# Fitting a nanobody to a bacterial pleckstrin homology domain

How can one binder suit a surface where oily, polar and charged groups lie side by side? The target here, a bacterial pleckstrin homology domain-containing protein from Eubacteriales, presents such a mixture, mostly along its strands. Covering its nonpolar groups can pay off, but polar groups stripped of water need new partners.

Every structure and outcome below reflects a prediction of the interface, not a laboratory measurement.

The target sequence: MSFLDKLGFRKDKPPKDPNSPKFKRFMAERLHEKHVRYVLERDEKGEDRIIAREGFIHVSNDELAIICGGVVVFRTVVLNMEAWEFMSLEGATISGFDLDKGKIRTVMAYYKYYRK

The starting nanobody: EVQLLESGGGEVQPGGSLRLSCAASGFTVSSYAMHWYRQAPGKQREWVSTIFVNGVTFYAESVKGRFTISRDNAKNTLYLQMSSLRAEDTAVYYCARRNPGDPGRLVWGQGTLVTVKP

Numbering runs sequentially along each chain, not by an antibody scheme. Each step edits the working design, the best so far. Initially, the binder's Trp47 and Thr50 meet target Ile104, its Phe52 lies against target Asn80, and its third binding loop, CDR3, reaches target Trp84 and Arg42.

## F58L

The binder's Phe58, in CDR2, rests against target Asn80 and Phe97. True or false: does leucine here make a weaker binder?

True, predicted binding weakens, and Phe58 stays. The variant cannot be placed reliably on the target, perhaps because leucine offers no flat face to Phe97.

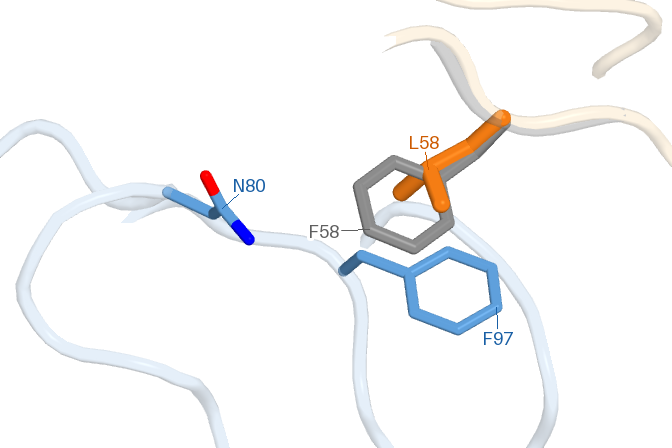
F58L is laid onto the earlier design's pose, with the old side chain gray, the new one orange, and target Asn80 and Phe97 blue. Dashes in these pictures mark polar contacts in a single prediction; the text goes by what most predictions agree on, which may be fewer bonds.

## V56I

Also in CDR2, the binder's Val56 only grazes target Asn80. Does lengthening it to isoleucine damage binding?

It does: computed binding suffers, and the edit is dropped. No dependable binding arrangement emerges, which suggests that a light contact need not mean spare room.

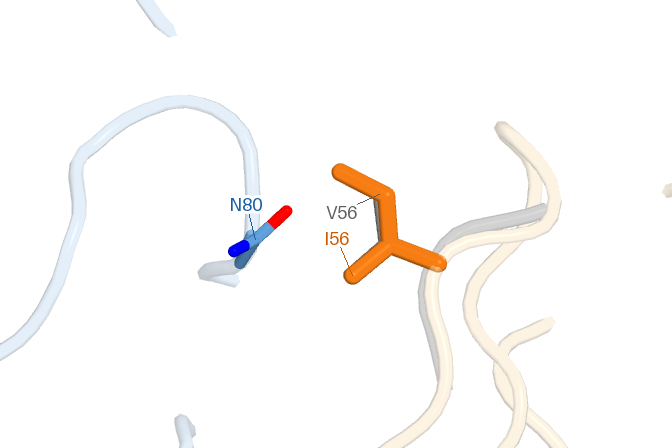
V56I is shown with target Asn80.

## A33V

The binder's Ala33, in CDR1, just reaches target Glu82. Is a valine variant better, worse or the same as the working design?

Worse, by prediction, so alanine remains. The variant's placement is uncertain; two extra methyl groups may crowd the target's carboxylate.

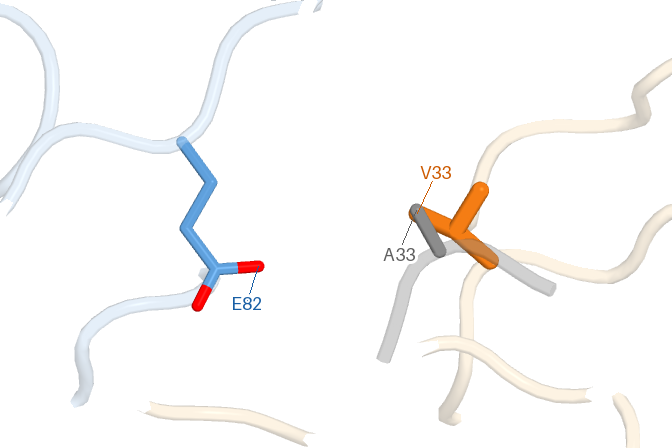
A33V is shown with target Glu82.

## D102W

In CDR3, the binder's Asp102 forms a salt bridge with target Arg42. Is it true that tryptophan here weakens binding?

It is: modelled binding falls, and Asp102 stays. The complex has no trustworthy geometry, so either the lost charge or the added bulk could be responsible.

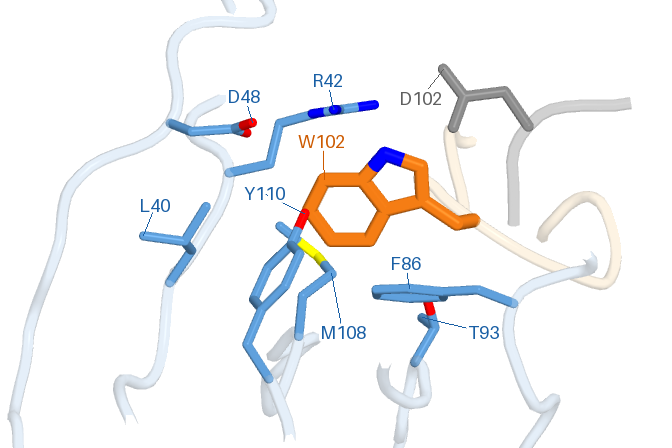
D102W is laid onto the earlier design's pose, near target Arg42, Phe86, Thr93 and Met108.

## P103H

The binder's Pro103, next along CDR3, lies against target Trp84 and Thr93. Would you expect histidine to harm binding?

It doesn't: predicted binding improves, and P103H enters the working design. His103 makes a backbone hydrogen bond with target Arg42 and leans on target Phe86. The binder's Ala33, Gln44 and Arg98 gain packing against target Glu82, Lys45 and Ser95, respectively. Meanwhile, its Asp102 loses the salt bridge and its His35 leaves target Ile104. Releasing proline's backbone constraint may let the loop settle more favorably.

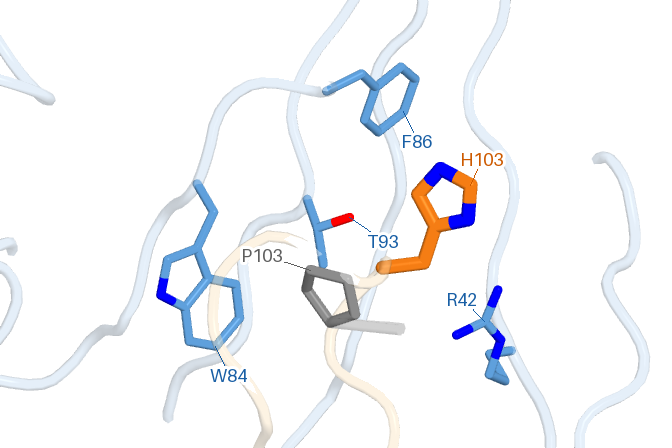
P103H appears among target Arg42, Trp84, Phe86 and Thr93.

## G104P

The binder's Gly104, also in CDR3, brushes target Arg42 and Trp84. Does proline leave binding better, worse or the same?

Worse in the prediction, and the edit is set aside. Pro104 makes a backbone hydrogen bond with target Arg42 and meets target Thr93. The binder's Asp102 gains contacts with target Phe86 and Thr93, while its Ala33 loses packing against target Glu82. These mostly added contacts do not explain the decline, though proline might strain the loop.

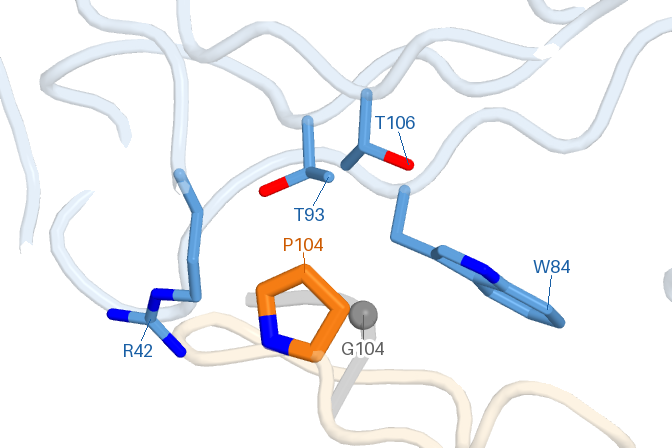
G104P appears among target Arg42, Trp84, Thr93 and Thr106.

## F58Y

Tyrosine adds a hydroxyl to the binder's Phe58, whose ring touches target Asn80 and Phe97. True or false: does binding weaken?

False; computed binding barely shifts, and the working design is unchanged. Tyr58 keeps both contacts and hydrogen-bonds to Asn80, against which the binder's Val56 now also rests. The new bond may only repay the cost of taking its partners out of water.

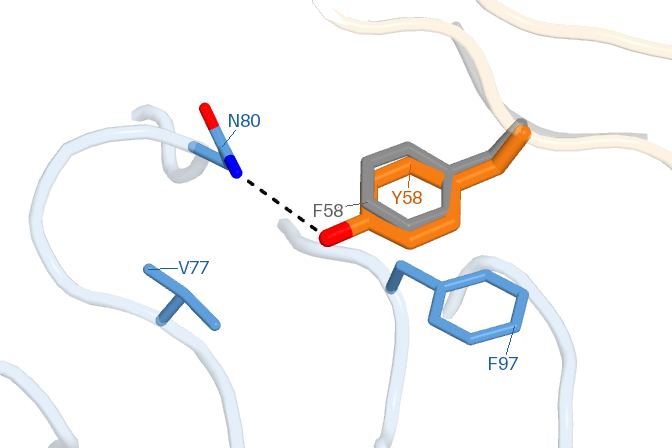
F58Y is drawn with target Val77, Asn80 and Phe97.

## F58W

Tryptophan puts a double ring where the binder's Phe58 meets target Asn80 and Phe97. Does this damage binding?

It does, severely, according to the prediction, and Phe58 remains. No credible fit is found. Since tyrosine is tolerated, the broader ring is probably too wide for this spot.

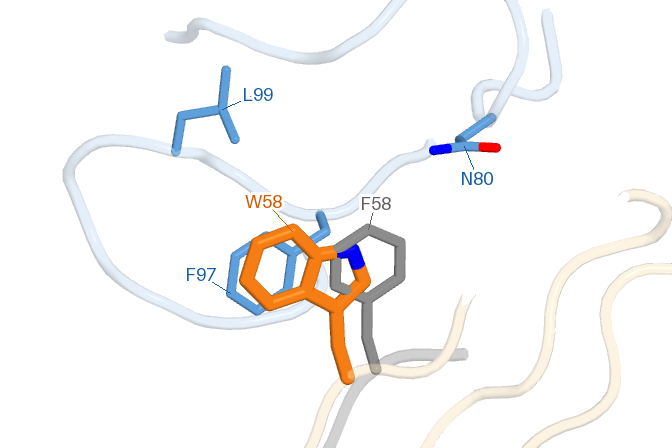
F58W is drawn with target Asn80, Phe97 and Leu99.

## V56F

Phenylalanine replaces the binder's Val56, which skims target Asn80. Is the variant better, worse or the same?

It is predicted to be far worse and is discarded. Its position on the target is unresolved, as with isoleucine, again suggesting limited room.

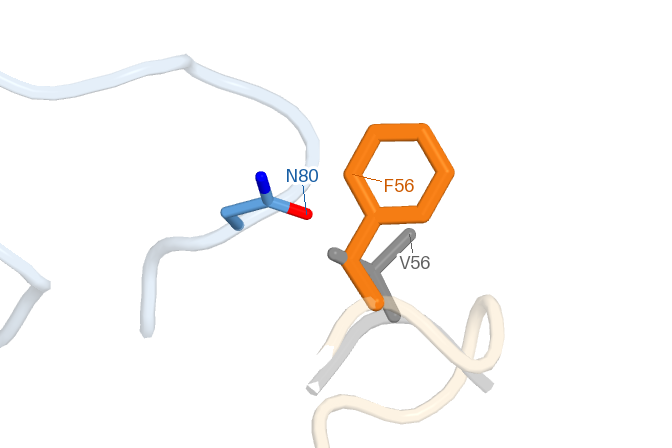
V56F is shown beside target Asn80.

## R98T

The binder's Arg98, in CDR3, lies against target Trp84 and Ser95 and hydrogen-bonds to target Ser95 and Thr106. Is it true that threonine makes a weaker binder?

Yes, a far weaker one by prediction, so Arg98 stays. No reliable complex emerges. Threonine is probably too short to replace a side chain that both covers an aromatic ring and reaches polar partners.

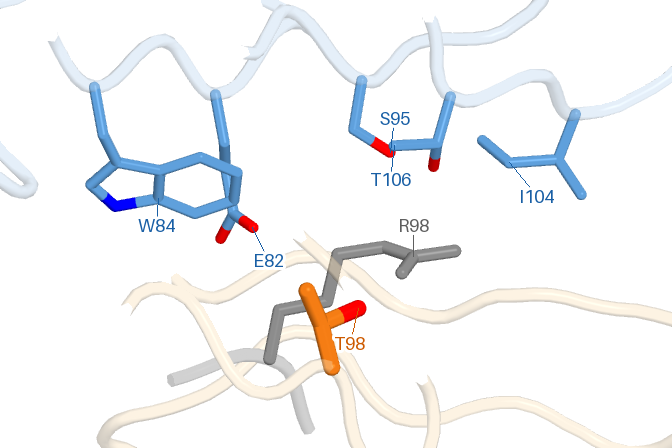
R98T appears with target Glu82, Trp84, Ser95, Ile104 and Thr106.

## N54Y

In CDR2, the binder's Asn54 lightly touches target Leu79 and Asn80. Does tyrosine hurt binding?

It does: modelled binding suffers, and asparagine is retained. Tyr54 reaches target Pro21, while the binder's Tyr37 and Arg105 settle against target Glu44 and Arg42, respectively. These gains leave the result unexplained, a reminder that more contact need not mean a better design.

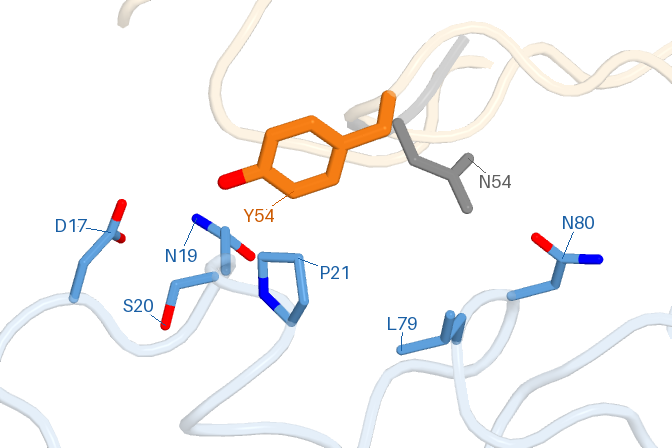
N54Y is shown near target Asn19, Pro21, Leu79 and Asn80.

## F58H

Histidine offers a smaller, more polar ring where the binder's Phe58 contacts target Asn80 and Phe97. Is that better, worse or the same?

About the same in predicted binding, so Phe58 stays. His58 keeps only the Phe97 contact. The binder's Phe52 also reaches target Phe97, and its Ala33 loses packing against target Glu82. A flat group against Phe97 may matter more here than touching Asn80.

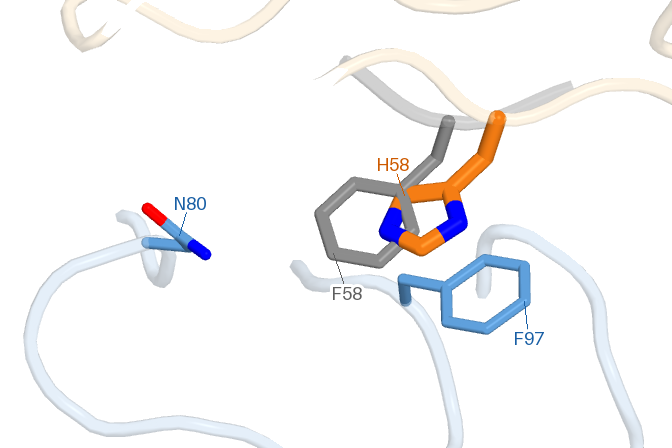
F58H is drawn with target Asn80 and Phe97.

## T50F

The binder's Thr50, in CDR2, sits against target Ile104. True or false: does phenylalanine weaken binding?

True; computed binding drops sharply, and the edit is rejected. The variant finds no convincing placement. Although isoleucine suits nonpolar partners, the ring probably overfills a space that threonine already occupies.

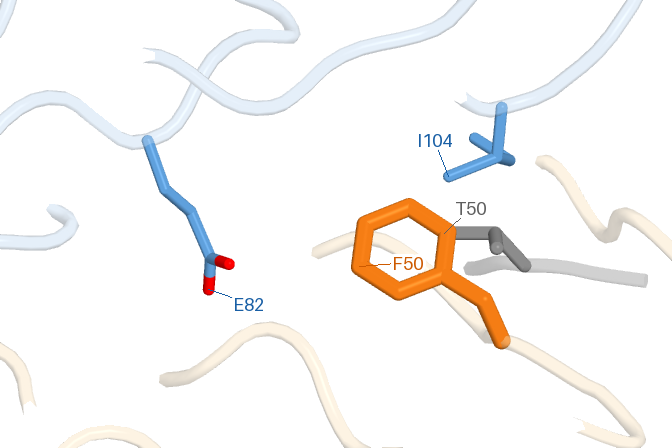
T50F is shown with target Glu82 and Ile104.

## A33Y

In the working design, the binder's Ala33 now rests against target Glu82. Would tyrosine damage binding?

It would: predicted binding suffers greatly, and alanine stays. Again the complex is poorly defined. With valine harmful too, this position appears to need a very small side chain.

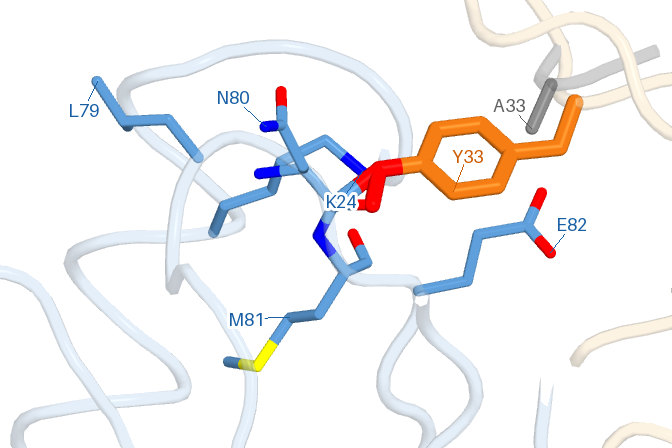
A33Y appears with target Lys24, Leu79, Asn80, Met81 and Glu82.

## G104L

Leucine adds a side chain at the binder's Gly104, which scarcely contacts target Arg42 and Trp84. Is the result better, worse or the same?

Better, by prediction, and G104L joins P103H in the working design. Leu104 nestles against target Arg42 and Met108. The binder's His103 gains contact with target Trp84, and its Arg98 forms a salt bridge with target Glu82 while losing packing against target Ser95. Its Gln44 shifts from target Lys45 to Glu44, and its Ala33 eases off Glu82.

Leucine plausibly covers methionine and the hydrocarbon stem of arginine without restricting the backbone as proline does.

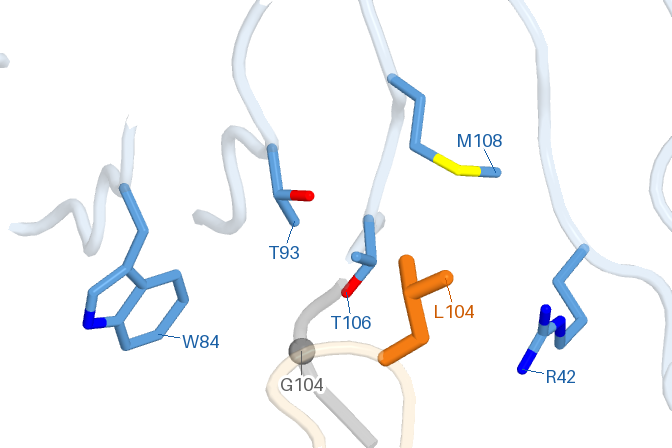
G104L appears among target Arg42, Trp84, Thr93, Thr106 and Met108.

## V56A

The binder's Val56 now lies against target Asn80. Is it true that trimming it to alanine weakens binding?

No, modelled binding hardly moves, and the working design keeps valine. Ala56 only grazes Asn80, so valine's closer contact seems to contribute little.

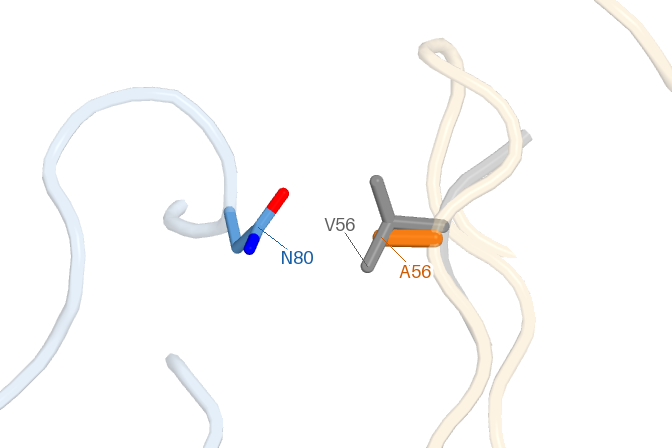
V56A is shown beside target Asn80.

## V56Y

Tyrosine brings a ring and a hydroxyl to where the binder's Val56 meets target Asn80. Does binding suffer?

It does in the prediction, and Val56 remains. Despite its size, Tyr56 hardly touches Asn80. The binder's Phe58 loses its own contact with that residue, while its Phe52 gains one with target Phe97. Every enlargement tried at position 56 does harm, possibly by disturbing how CDR2 sits.

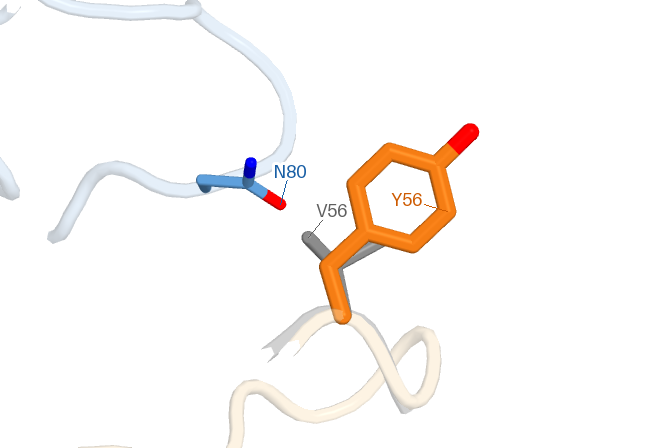
V56Y is drawn with target Asn80.

## F58R

Arginine puts a long, positively charged side chain where the binder's Phe58 touches target Asn80 and Phe97. Is this variant better, worse or the same as the working design?

Far better in predicted binding, and the edit is kept. Arg58 rests on target Phe97 and gives up the Asn80 contact. Its guanidinium group is flat like the tolerated rings, unlike leucine, and smaller than tryptophan's double ring. It may add a cation–π attraction to Phe97, although the contacts alone do not explain so large a gain.

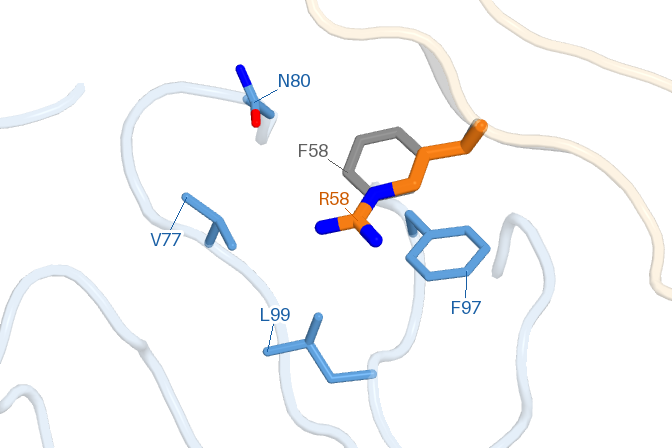
F58R is drawn with target Val77, Asn80, Phe97 and Leu99.

## F58R/P103H/G104L

The best design overall carries F58R/P103H/G104L. It is predicted to bind far better than the starting nanobody, with a confidently modelled interface.

Its sequence: EVQLLESGGGEVQPGGSLRLSCAASGFTVSSYAMHWYRQAPGKQREWVSTIFVNGVTRYAESVKGRFTISRDNAKNTLYLQMSSLRAEDTAVYYCARRNPGDHLRLVWGQGTLVTVKP

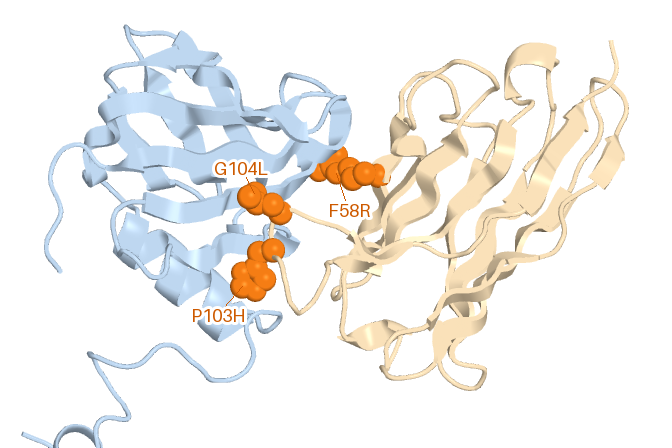
The final complex shows the target in pale blue and the binder in pale orange, with the F58R/P103H/G104L side chains as orange spheres.

## What this target wants from a binder

The predictions favor a flat group of moderate width at binder position 58, facing target Phe97, with arginine the best tried. In CDR3, they favor a long, positive Arg98 spanning target Glu82, Trp84 and Ser95; a polar ring, His103, that touches and hydrogen-bonds to target Trp84; and a nonpolar Leu104 against target Arg42, Thr93 and Met108.

Around these, the binder's His35, Trp47, Thr50 and Phe52 gather on target Ile104, and its Asn54 hydrogen-bonds to target Asn80. Of these supporting residues, only Thr50 and Asn54 are tested, and each fares better than its aromatic replacement.

The predictions also favor keeping the binder small at positions 33 and 56, with alanine at the first and valine or alanine at the second. They disfavor leucine or tryptophan at 58, threonine at 98, tryptophan at 102 and proline at 104.